The target is a DUF3892 domain-containing protein from Eubacteriales.

Target sequence: MKNSKIIKIKKNHDGKITDVLLENGEILPLNHAIMMAREHIIEGVGVVKGKDGGEYLVADPDIMDVENLKDLPKF

Starting nanobody, numbered sequentially along the chain: DVQLVESGGGLVQPGGSLRLSCAASGFTISTALMSWFRQAPGKEREFIGAITAGSGTTYYAVSEKGRFTISRDNSKNTLYLQMNSLRPEDTAVYYCAALGPRGYYDPGNPPEYWGQGTLVTVSS

Predicted structure:
């Protein structure tokens, strides 16, 4: 089975990403998506550690249509 | 008070099958991303697969060859790993892990819970 890409994002009132929508229709909380990306089962994203020690999703612009996940369509 | 307890490990011959269980307490497993990992002697821990909260969609490591199946029984609050066509290289301690709903809105490093592991030995 082919891995899915993130195609849309959900933001809270503060503009922070809370959920992602995968190409296969699955909606995931951001923290679940980060773990799945860490294990390489979401296409087109990686995980990086920020200066605060937290983990963040990073889009691969060659696979995703955007350089930043925040620029994906909202749902 | 979250606890994960794996069971069902043991000695099995090559070509055999084994079903591992992971009994969860202190949370409802359908609200968590549930995962299986394994660690063979002298190797790094290896991801096997996960089952998503709610919908229960399963995802497997890219290297997985279709011999393993993840499922859950929400009525028993238990996660399963069905392993078929076992080979000596599947010998490892098998762990279940949970990423619960408590970290739903936390950016970065949400809490992870791990079981103690159950040993699977595949040998003649």
């Amino acid at each position: 089975m082919k891995n899915s890409k993130i195609i849309k994002i959900k933001k809270n009132h503060d503009g922070k990403i809370t959920d992602v929508l995968l190409e296969n229709g699955e909606i995931l909380p951001l923290n679940h998506a980060i773990m799945m990306a860490r294990e390489h089962i979401i296409e087109g994203v990686g995980v990086v550690k920020g200066k605060d020690g937290g983990e963040y999703l990073v889009a691969d612009p060659d696979i995703m249509d955007v350089e930043n996940l925040k620029d994906l369509p909202k749902f | 008070d979250v606890q994960l307890v794996e069971s069902g490990g043991g000695l099995v011959q090559p070509g055999g099958s084994l079903r591992l269980s992971c009994a969860a307490s202190g949370f409802t497993i359908s609200t968590a991303l549930m995962s299986w990992f394994r660690q063979a002697p002298g190797k790094e821990r290896e991801f096997i697969g996960a089952i998503t909260a709610g919908s229960g969609t399963t995802y497997y490591a890219v290297s997985e060859k279709g011999r393993f199946t993840i499922s859950r029984d929400n009525s028993k609050n238990t996660l399963y790993l069905q392993m078929n066509s076992l080979r000596p290289e599947d010998t490892a301690v098998y762990y279940c892990a949970a990423l619960g709903p408590r970290g739903y809105y936390d950016p970065g490093n949400p809490p992870e819970y791990w079981g103690q592991g159950t040993l699977v030995t595949v040998s003649s």

Every structure and binding effect described here is predicted by computation rather than measured.

## Round 1

The binder receives Ala53Pro in CDR2 and Tyr104Ser, Tyr105Asp and Asn109Asp in CDR3. Ala53 grazes target Glu26 and His32, the tyrosines brush target Asp19 and Thr18 respectively, and Asn109 has no lasting contact.

Predicted affinity rises, and this variant becomes the current lead. Pro53 rests against target His32, and binder Tyr59 gains contacts with target Leu22 and Glu26. None of the new CDR3 residues engages the target steadily, so a better-seated CDR2 may explain the gain.

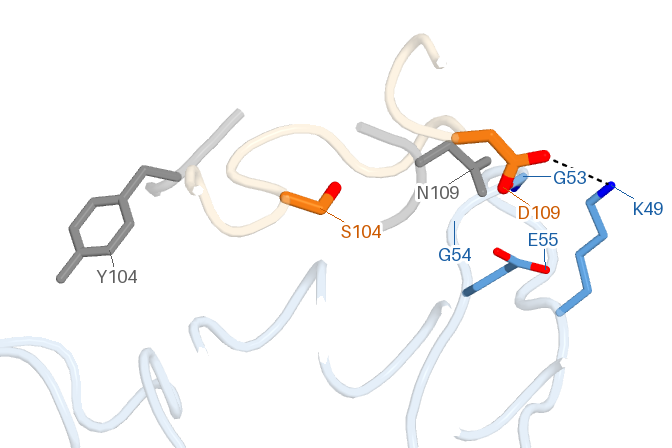
Tyr104Ser and Asn109Asp near target Lys49, Gly54 and Glu55, with old side chains in gray overlaid on the new pose, new ones in orange and target residues in blue. Only one of the repeated predictions is pictured each time, with dashes for its possible hydrogen bonds; a bond that most other predictions lack is treated as absent in the text.

## Round 2

Asp106Glu and Pro107Thr replace two CDR3 residues that make no consistent contact with the target.

The pair is predicted to stabilize the complex and is carried forward. Glu106 lies against target Lys16, Leu30 and Tyr56, hydrogen-bonds to the Ile17 backbone and forms a salt bridge with Lys70. Thr107 meets target Gly54 and Tyr56. Glutamate's extra methylene probably supplies reach, while removing proline may let the loop settle.

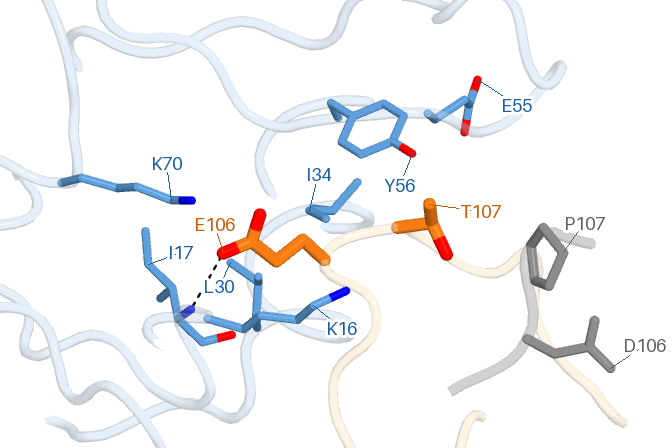
Asp106Glu and Pro107Thr among target Lys16, Ile17, Leu30, Tyr56 and Lys70, with the old binder overlaid on the new pose.

## Round 3

The mutations are Thr52Asp and Pro110Tyr. Thr52 hydrogen-bonds to target Glu26 and nestles against Leu28 and Met36, while Pro110 only skims target Arg38.

Predicted affinity falls sharply, and the current lead stands. Tyr110 leans on target Arg38, but binder Asp52 places a negative charge beside target Glu26, and binder Tyr59 loses its hold on that glutamate. Repulsion between the carboxylates is a likely cause.

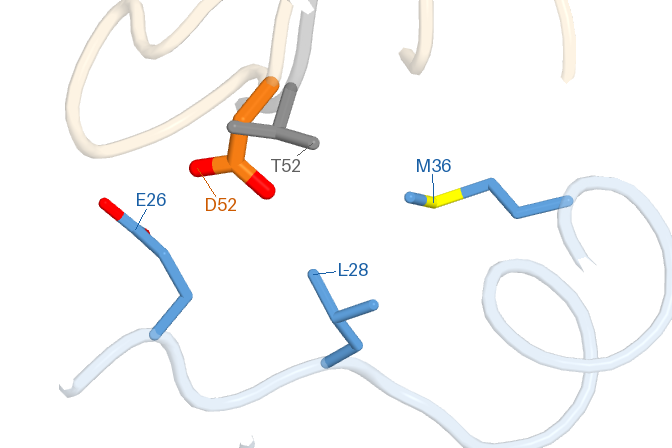
Thr52Asp beside target Glu26, Leu28 and Met36.

## Round 4

Gly100Tyr is paired with Asp109Trp. The Gly100 backbone hydrogen-bonds to target Asn31 and His32. In the current lead, Asp109 bonds to target Asn31 and, through its backbone, to Arg38.

The pair is predicted to be very harmful and is dropped. Tyr100 keeps only the Asn31 bond, and Trp109 lies against target Arg38 with neither of the aspartate's bonds. The bulky rings seem a poor exchange for these polar links.

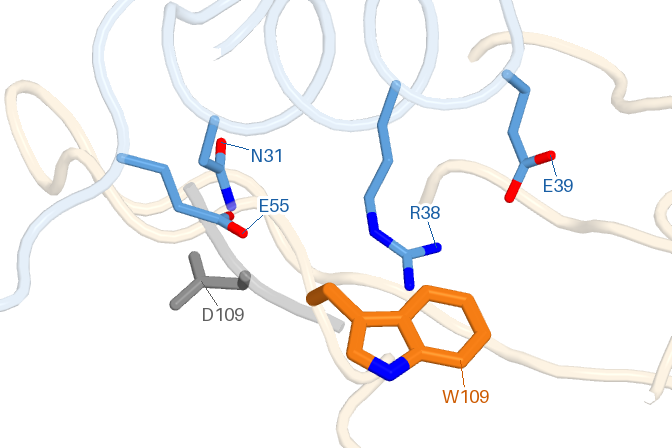
Asp109Trp with target Asn31, Arg38, Glu39 and Glu55.

## Round 5

This round combines Thr52Val, Thr107Val, Gly108Tyr and Asp109Ile. On the target, Thr52 bonds to Glu26, Thr107 touches Gly54 and Tyr56, Gly108 pairs backbone to backbone with Glu55, and Asp109 holds Asn31 and Arg38.

The set is predicted to destabilize the complex greatly and is discarded. Val52 still touches target Leu28 but has no hydroxyl for Glu26, and binder positions 107 to 109 lose nearly all contact. Added hydrophobicity apparently cannot replace the missing hydrogen bonds.

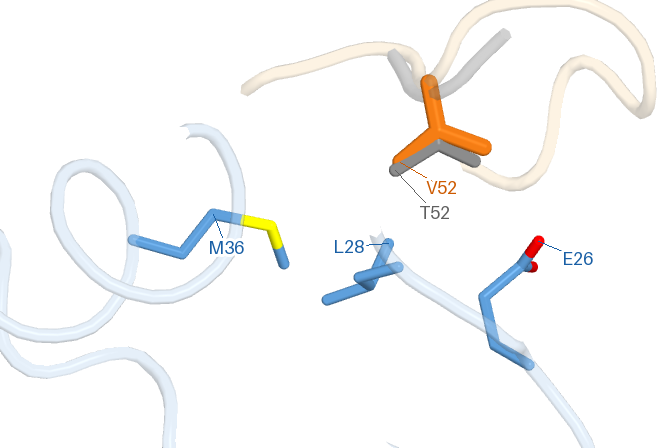
Thr52Val next to target Glu26, Leu28 and Met36.

## Round 6

Thr57Phe, Arg102Glu, Thr107Pro and Asp109Tyr come together. Thr57 contacts target Glu26, the Arg102 backbone bonds to target Asn31, Thr107 sits on target Gly54 and Tyr56, and Asp109 links target Asn31 and Arg38.

Predicted affinity decreases, leaving the current lead in place. Phe57 additionally reaches target Asn24, while Glu102 and Pro107 preserve their predecessors' contacts. Tyr109 touches target Gly54 but gives up the Asn31 bond, and binder Pro101 leaves target Pro29 and His32. These losses may outweigh the gains.

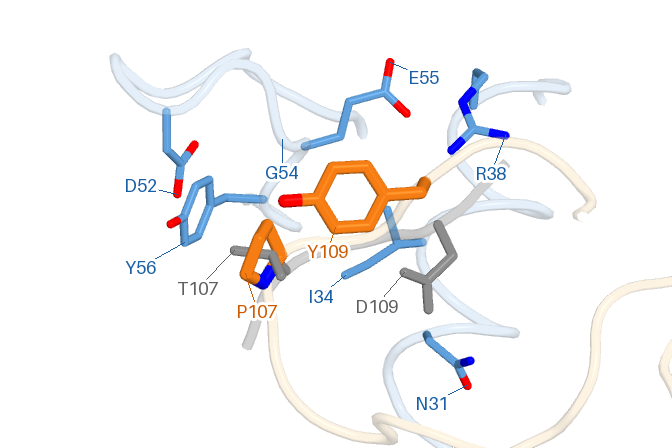
Thr107Pro and Asp109Tyr near target Asn31, Arg38, Gly54 and Tyr56.

## Round 7

Ser104Asp and Glu106Asp alter two residues that hydrogen-bond to the backbone of target Ile17. Ser104 also touches target Thr18, and Glu106 reaches target Lys16, Leu30, Tyr56 and Lys70.

The combination is predicted to be harmful and is not kept. Asp104 makes only glancing contact, Asp106 has just a salt bridge to target Lys16, and binder Thr107 lifts off target Gly54 and Tyr56. Consistent with round 2, aspartate at 106 appears too short despite having the same charge.

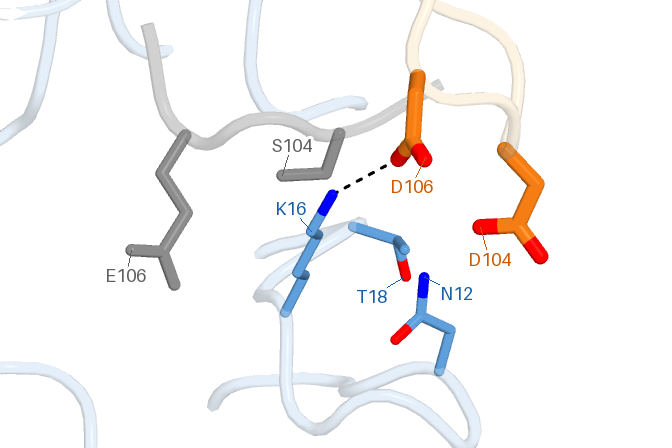
Glu106Asp and Ser104Asp near target Asn12, Lys16 and Thr18, with the old binder overlaid on the new pose.

## Round 8

The binder takes Ser35Tyr, Thr52His, Leu99Tyr and Pro101Arg. Ser35 grazes target Met35, Thr52 bonds to target Glu26, Leu99 covers target His32 and Met35, and Pro101 meets target Pro29 and His32.

Predicted affinity falls steeply, and the set is rejected. The variant cannot be placed reliably on the target, so no contacts explain the result. Crowding by four larger side chains is one possibility.

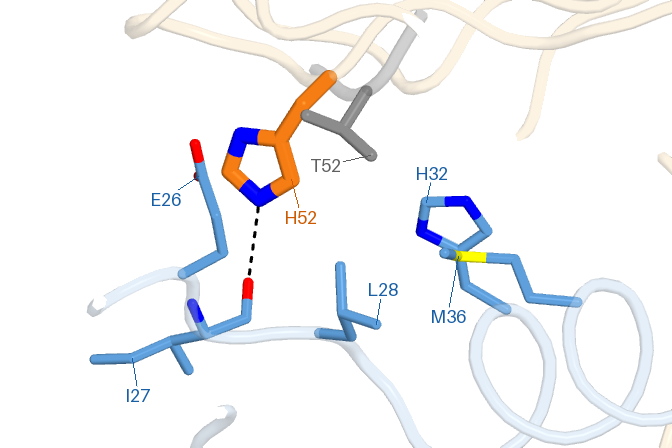
Thr52His with target Glu26, Leu28, His32 and Met36.

## Round 9

Next come Pro53Ile, Tyr59Arg, Gly100Arg and Pro101Ala. Both prolines touch target His32, and Gly100 bonds to target Asn31 and His32. Tyr59 hydrogen-bonds to target Asn24 and Glu26 while lying across Leu22, Met36 and Ile41.

Predicted affinity increases, and all four join the current lead. Arg59 forms a salt bridge with target Glu26, retains the Met36 and Ile41 packing, and bonds to the Ile41 backbone. Ile53 and Ala101 contact target Pro29. The Arg100 backbone keeps only the Asn31 bond, while that of Ala101 picks up target His32. Pairing charges at Glu26 plausibly helps, although no mutation is tested alone.

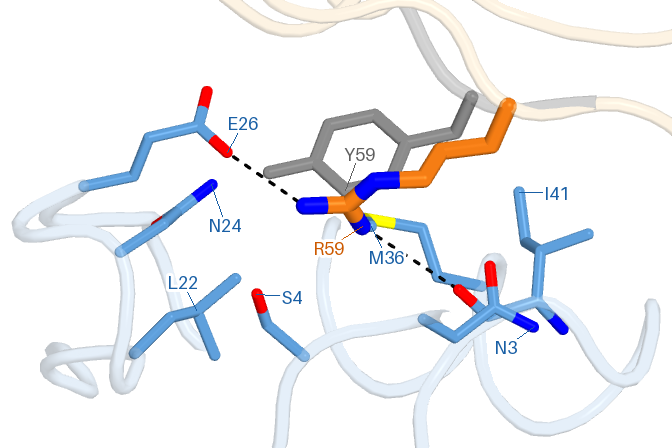
Tyr59Arg among target Leu22, Asn24, Glu26, Met36 and Ile41.

## Round 10

This variant carries Ile53Leu, Arg100Asn, Thr107Arg and Gly108Leu. Ile53 touches target Pro29 and Thr107 touches target Gly54 and Tyr56, while the backbones of Arg100 and Gly108 bond to target Asn31 and Glu55 respectively.

The mutations are predicted to destabilize the complex and are set aside. Arg107 forms a salt bridge with target Asp52, and Leu108 adds packing against target Ile34, Met35 and Arg38. However, binder Glu106 loses target Lys16 and binder Asp109 loses its Arg38 bond, suggesting that the larger residues unsettle their neighbours.

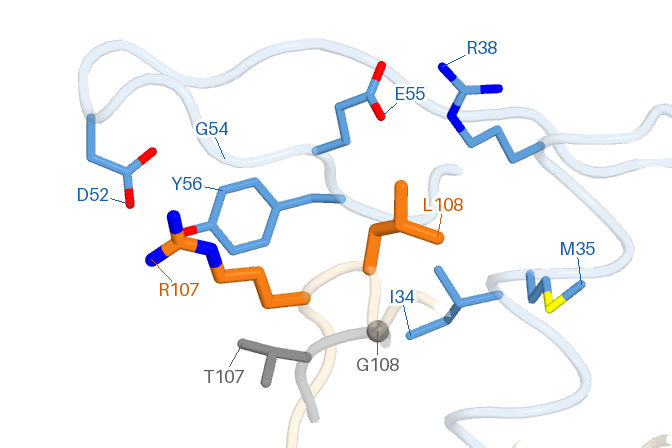
Thr107Arg and Gly108Leu beside target Ile34, Met35, Arg38, Asp52 and Tyr56.

## Round 11

Thr52Ser, Thr57Ser, Arg59Tyr and Thr107Pro are introduced. The first three original residues all engage target Glu26, and Thr107 rests on target Gly54 and Tyr56.

Predicted affinity decreases greatly, so the current lead remains. Both serines and Tyr59 hydrogen-bond to target Glu26, but the salt bridge is gone and Ser52 misses target Leu28 and Met36. Pro107 keeps its contacts, yet adjacent Glu106 loses target Lys16, Ile17 and Leu30. The cost is probably spread across both loops.

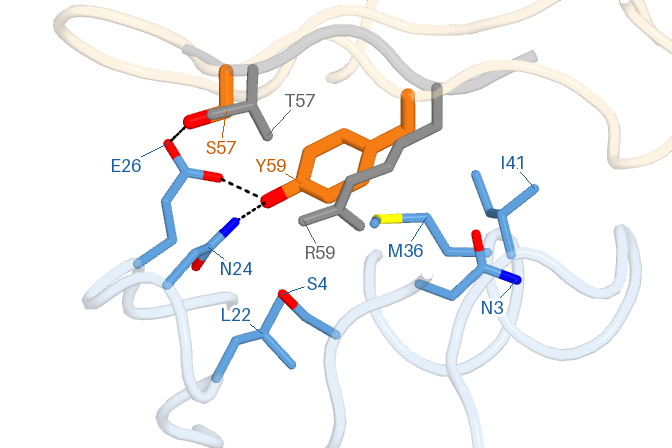
Arg59Tyr and Thr57Ser near target Asn24, Glu26, Met36 and Ile41.

## Round 12

Ser35Arg accompanies Thr107Gln, Gly108Arg and Asp109Thr. Ser35 lies at the edge of target Met35, and the three CDR3 residues together engage target Gly54, Glu55, Tyr56, Asn31 and Arg38.

This set is predicted to be highly harmful and goes no further. With no dependable binding geometry, the cause is uncertain, though arginine may be too large for sites that held serine and glycine.

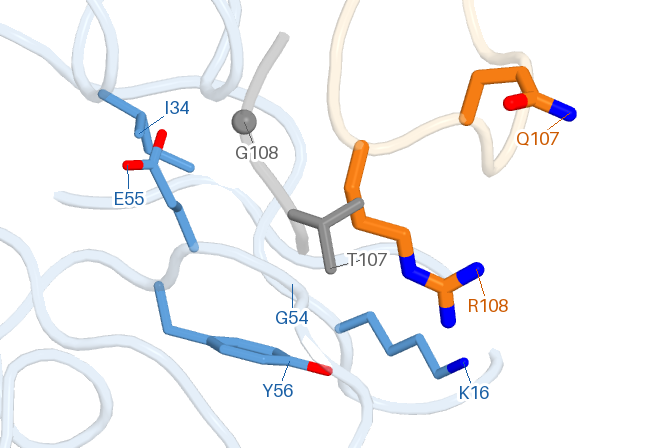
Thr107Gln and Gly108Arg overlaid on the earlier pose, near target Gly54, Glu55 and Tyr56.

## Round 13

The mutations are Ser35Thr, Arg59Leu, Ala101Gln and Gly108Lys. On the target, Ser35 brushes Met35, Arg59 pairs with Glu26, Ala101 contacts Pro29 and His32, and Gly108 bonds to the Glu55 backbone.

A large fall in predicted affinity rules the variant out. The binder shifts, and Thr35 settles against target Met35. Leu59 keeps the hydrophobic contacts but neither polar link, Gln101 loses the His32 bond, and Lys108 disengages. Packing alone seems insufficient to preserve the pose.

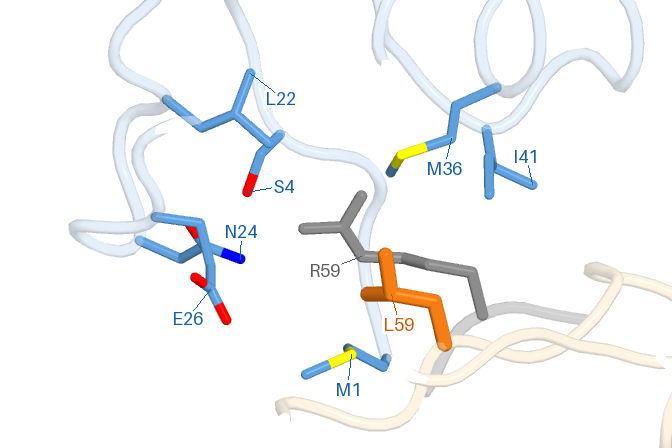
Arg59Leu with target Glu26, Met36 and Ile41.

## Round 14

Leu33His, Leu99Phe, Ala101Gly and Glu106Met are tried together. Both leucines press against target His32 and Met35, Ala101 meets target Pro29 and His32, and Glu106 makes polar links to target Ile17 and Lys70.

They are predicted to destabilize the complex severely, and none is retained. The modelled placement is too uncertain to read contacts from. Disturbed leucine packing and the missing carboxylate could both contribute.

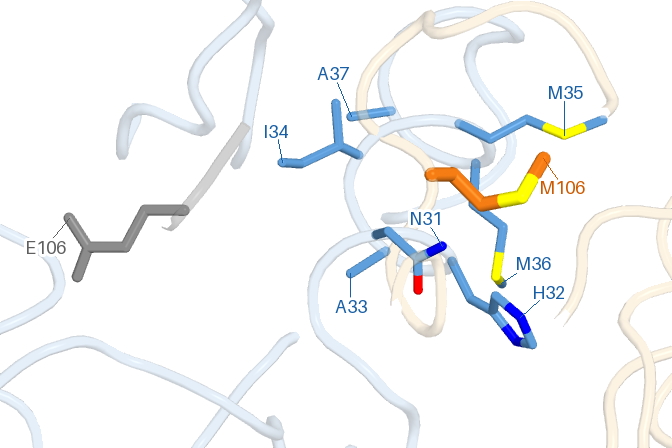
Glu106Met overlaid on the earlier pose, with target residues Asn31 to Ala37.

## Round 15

This round applies Thr52Lys, Glu106Trp, Thr107Ile and Pro110Gln. Thr52 bonds to target Glu26, Glu106 pairs with target Lys70, Thr107 contacts target Gly54 and Tyr56, and Pro110 skims target Arg38.

Predicted affinity falls far below that of the current lead, which is kept. No trustworthy pose emerges. Lysine could in principle pair with Glu26, but it may not fit the threonine's site, and tryptophan cannot reproduce glutamate's salt bridge.

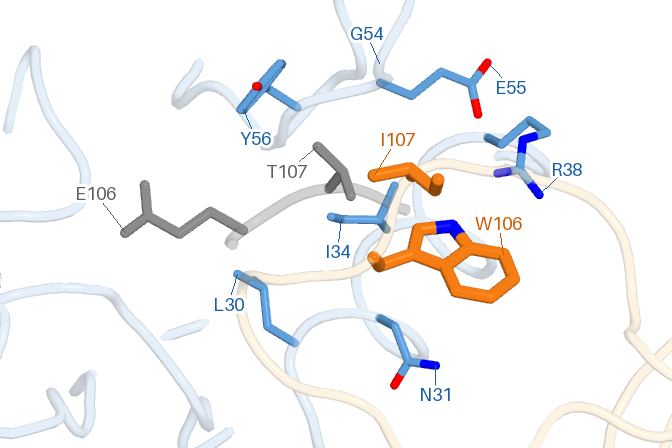
Glu106Trp and Thr107Ile overlaid on the earlier pose, near target Leu30, Gly54 and Tyr56.

## Round 16

The binder receives Arg59Asn, Leu99Thr, Ala101Gln and Thr107Gln. Arg59 pairs with target Glu26, Leu99 covers target His32 and Met35, Ala101 bonds to target His32, and Thr107 touches target Gly54 and Tyr56.

The combination is predicted to be strongly harmful and is not adopted. Gln107 adds a hydrogen bond to target Tyr56, but Asn59 lacks the salt bridge, Thr99 no longer reaches target Met35, and Gln101 loses the His32 bond. These losses probably dominate.

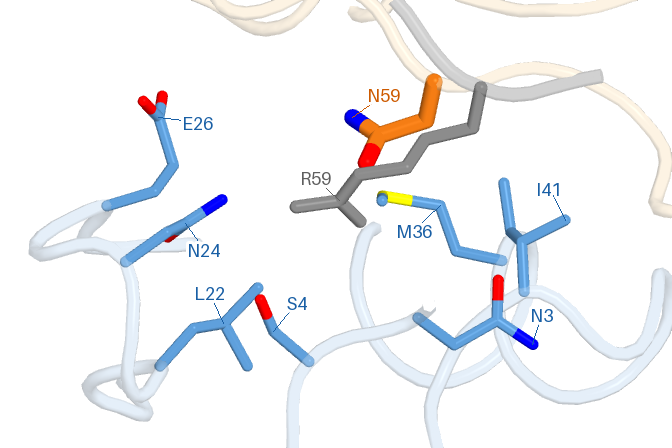
Arg59Asn beside target Glu26, Met36 and Ile41.

## Final design

The best design is the round 9 lead, whose predicted affinity rises far above that of the start. It carries Ala53Ile, Tyr59Arg, Gly100Arg, Pro101Ala, Tyr104Ser, Tyr105Asp, Asp106Glu, Pro107Thr and Asn109Asp.

Final sequence: DVQLVESGGGLVQPGGSLRLSCAASGFTISTALMSWFRQAPGKEREFIGAITIGSGTTRYAVSEKGRFTISRDNSKNTLYLQMNSLRPEDTAVYYCAALRARGSDETGDPPEYWGQGTLVTVSS

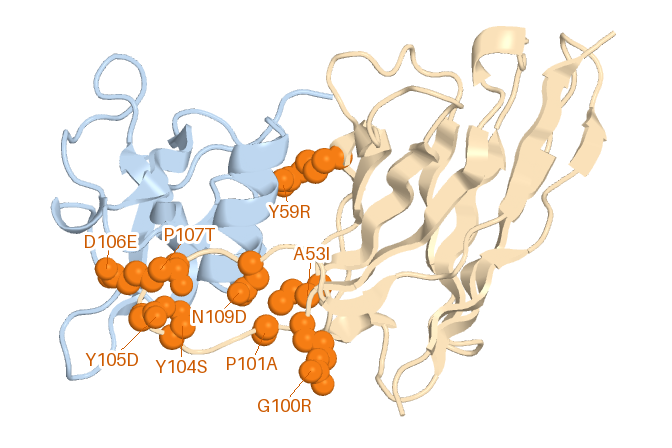
The final complex, with the target in pale blue, the binder in pale orange and side chains that differ from the start as orange spheres.

## What the target favors

Because mutations always came in groups, preferences at single positions are inferences. The predictions favor hydrophobic cover for target His32, Met35, Met36 and Ile41, supplied by binder Leu33, Phe37, Phe47 and Leu99. Around target Glu26 they favor hydrogen-bond donors that also pack: threonine at binder positions 52 and 57, and arginine at 59.

In CDR3, they favor backbone bonds from positions 99 to 101 to target Asn31 and His32, and a glutamate at 106 long enough to reach target Ile17 and Lys70. Thr107, Gly108 and Asp109 complete the loop's fit with compact residues and hydrogen bonds.

The predictions disfavor negative charge or bulk at 52, loss of the positive charge at 59, large residues at 35 and 108, and any trade of the polar links at 106 and 109 for hydrophobic surface.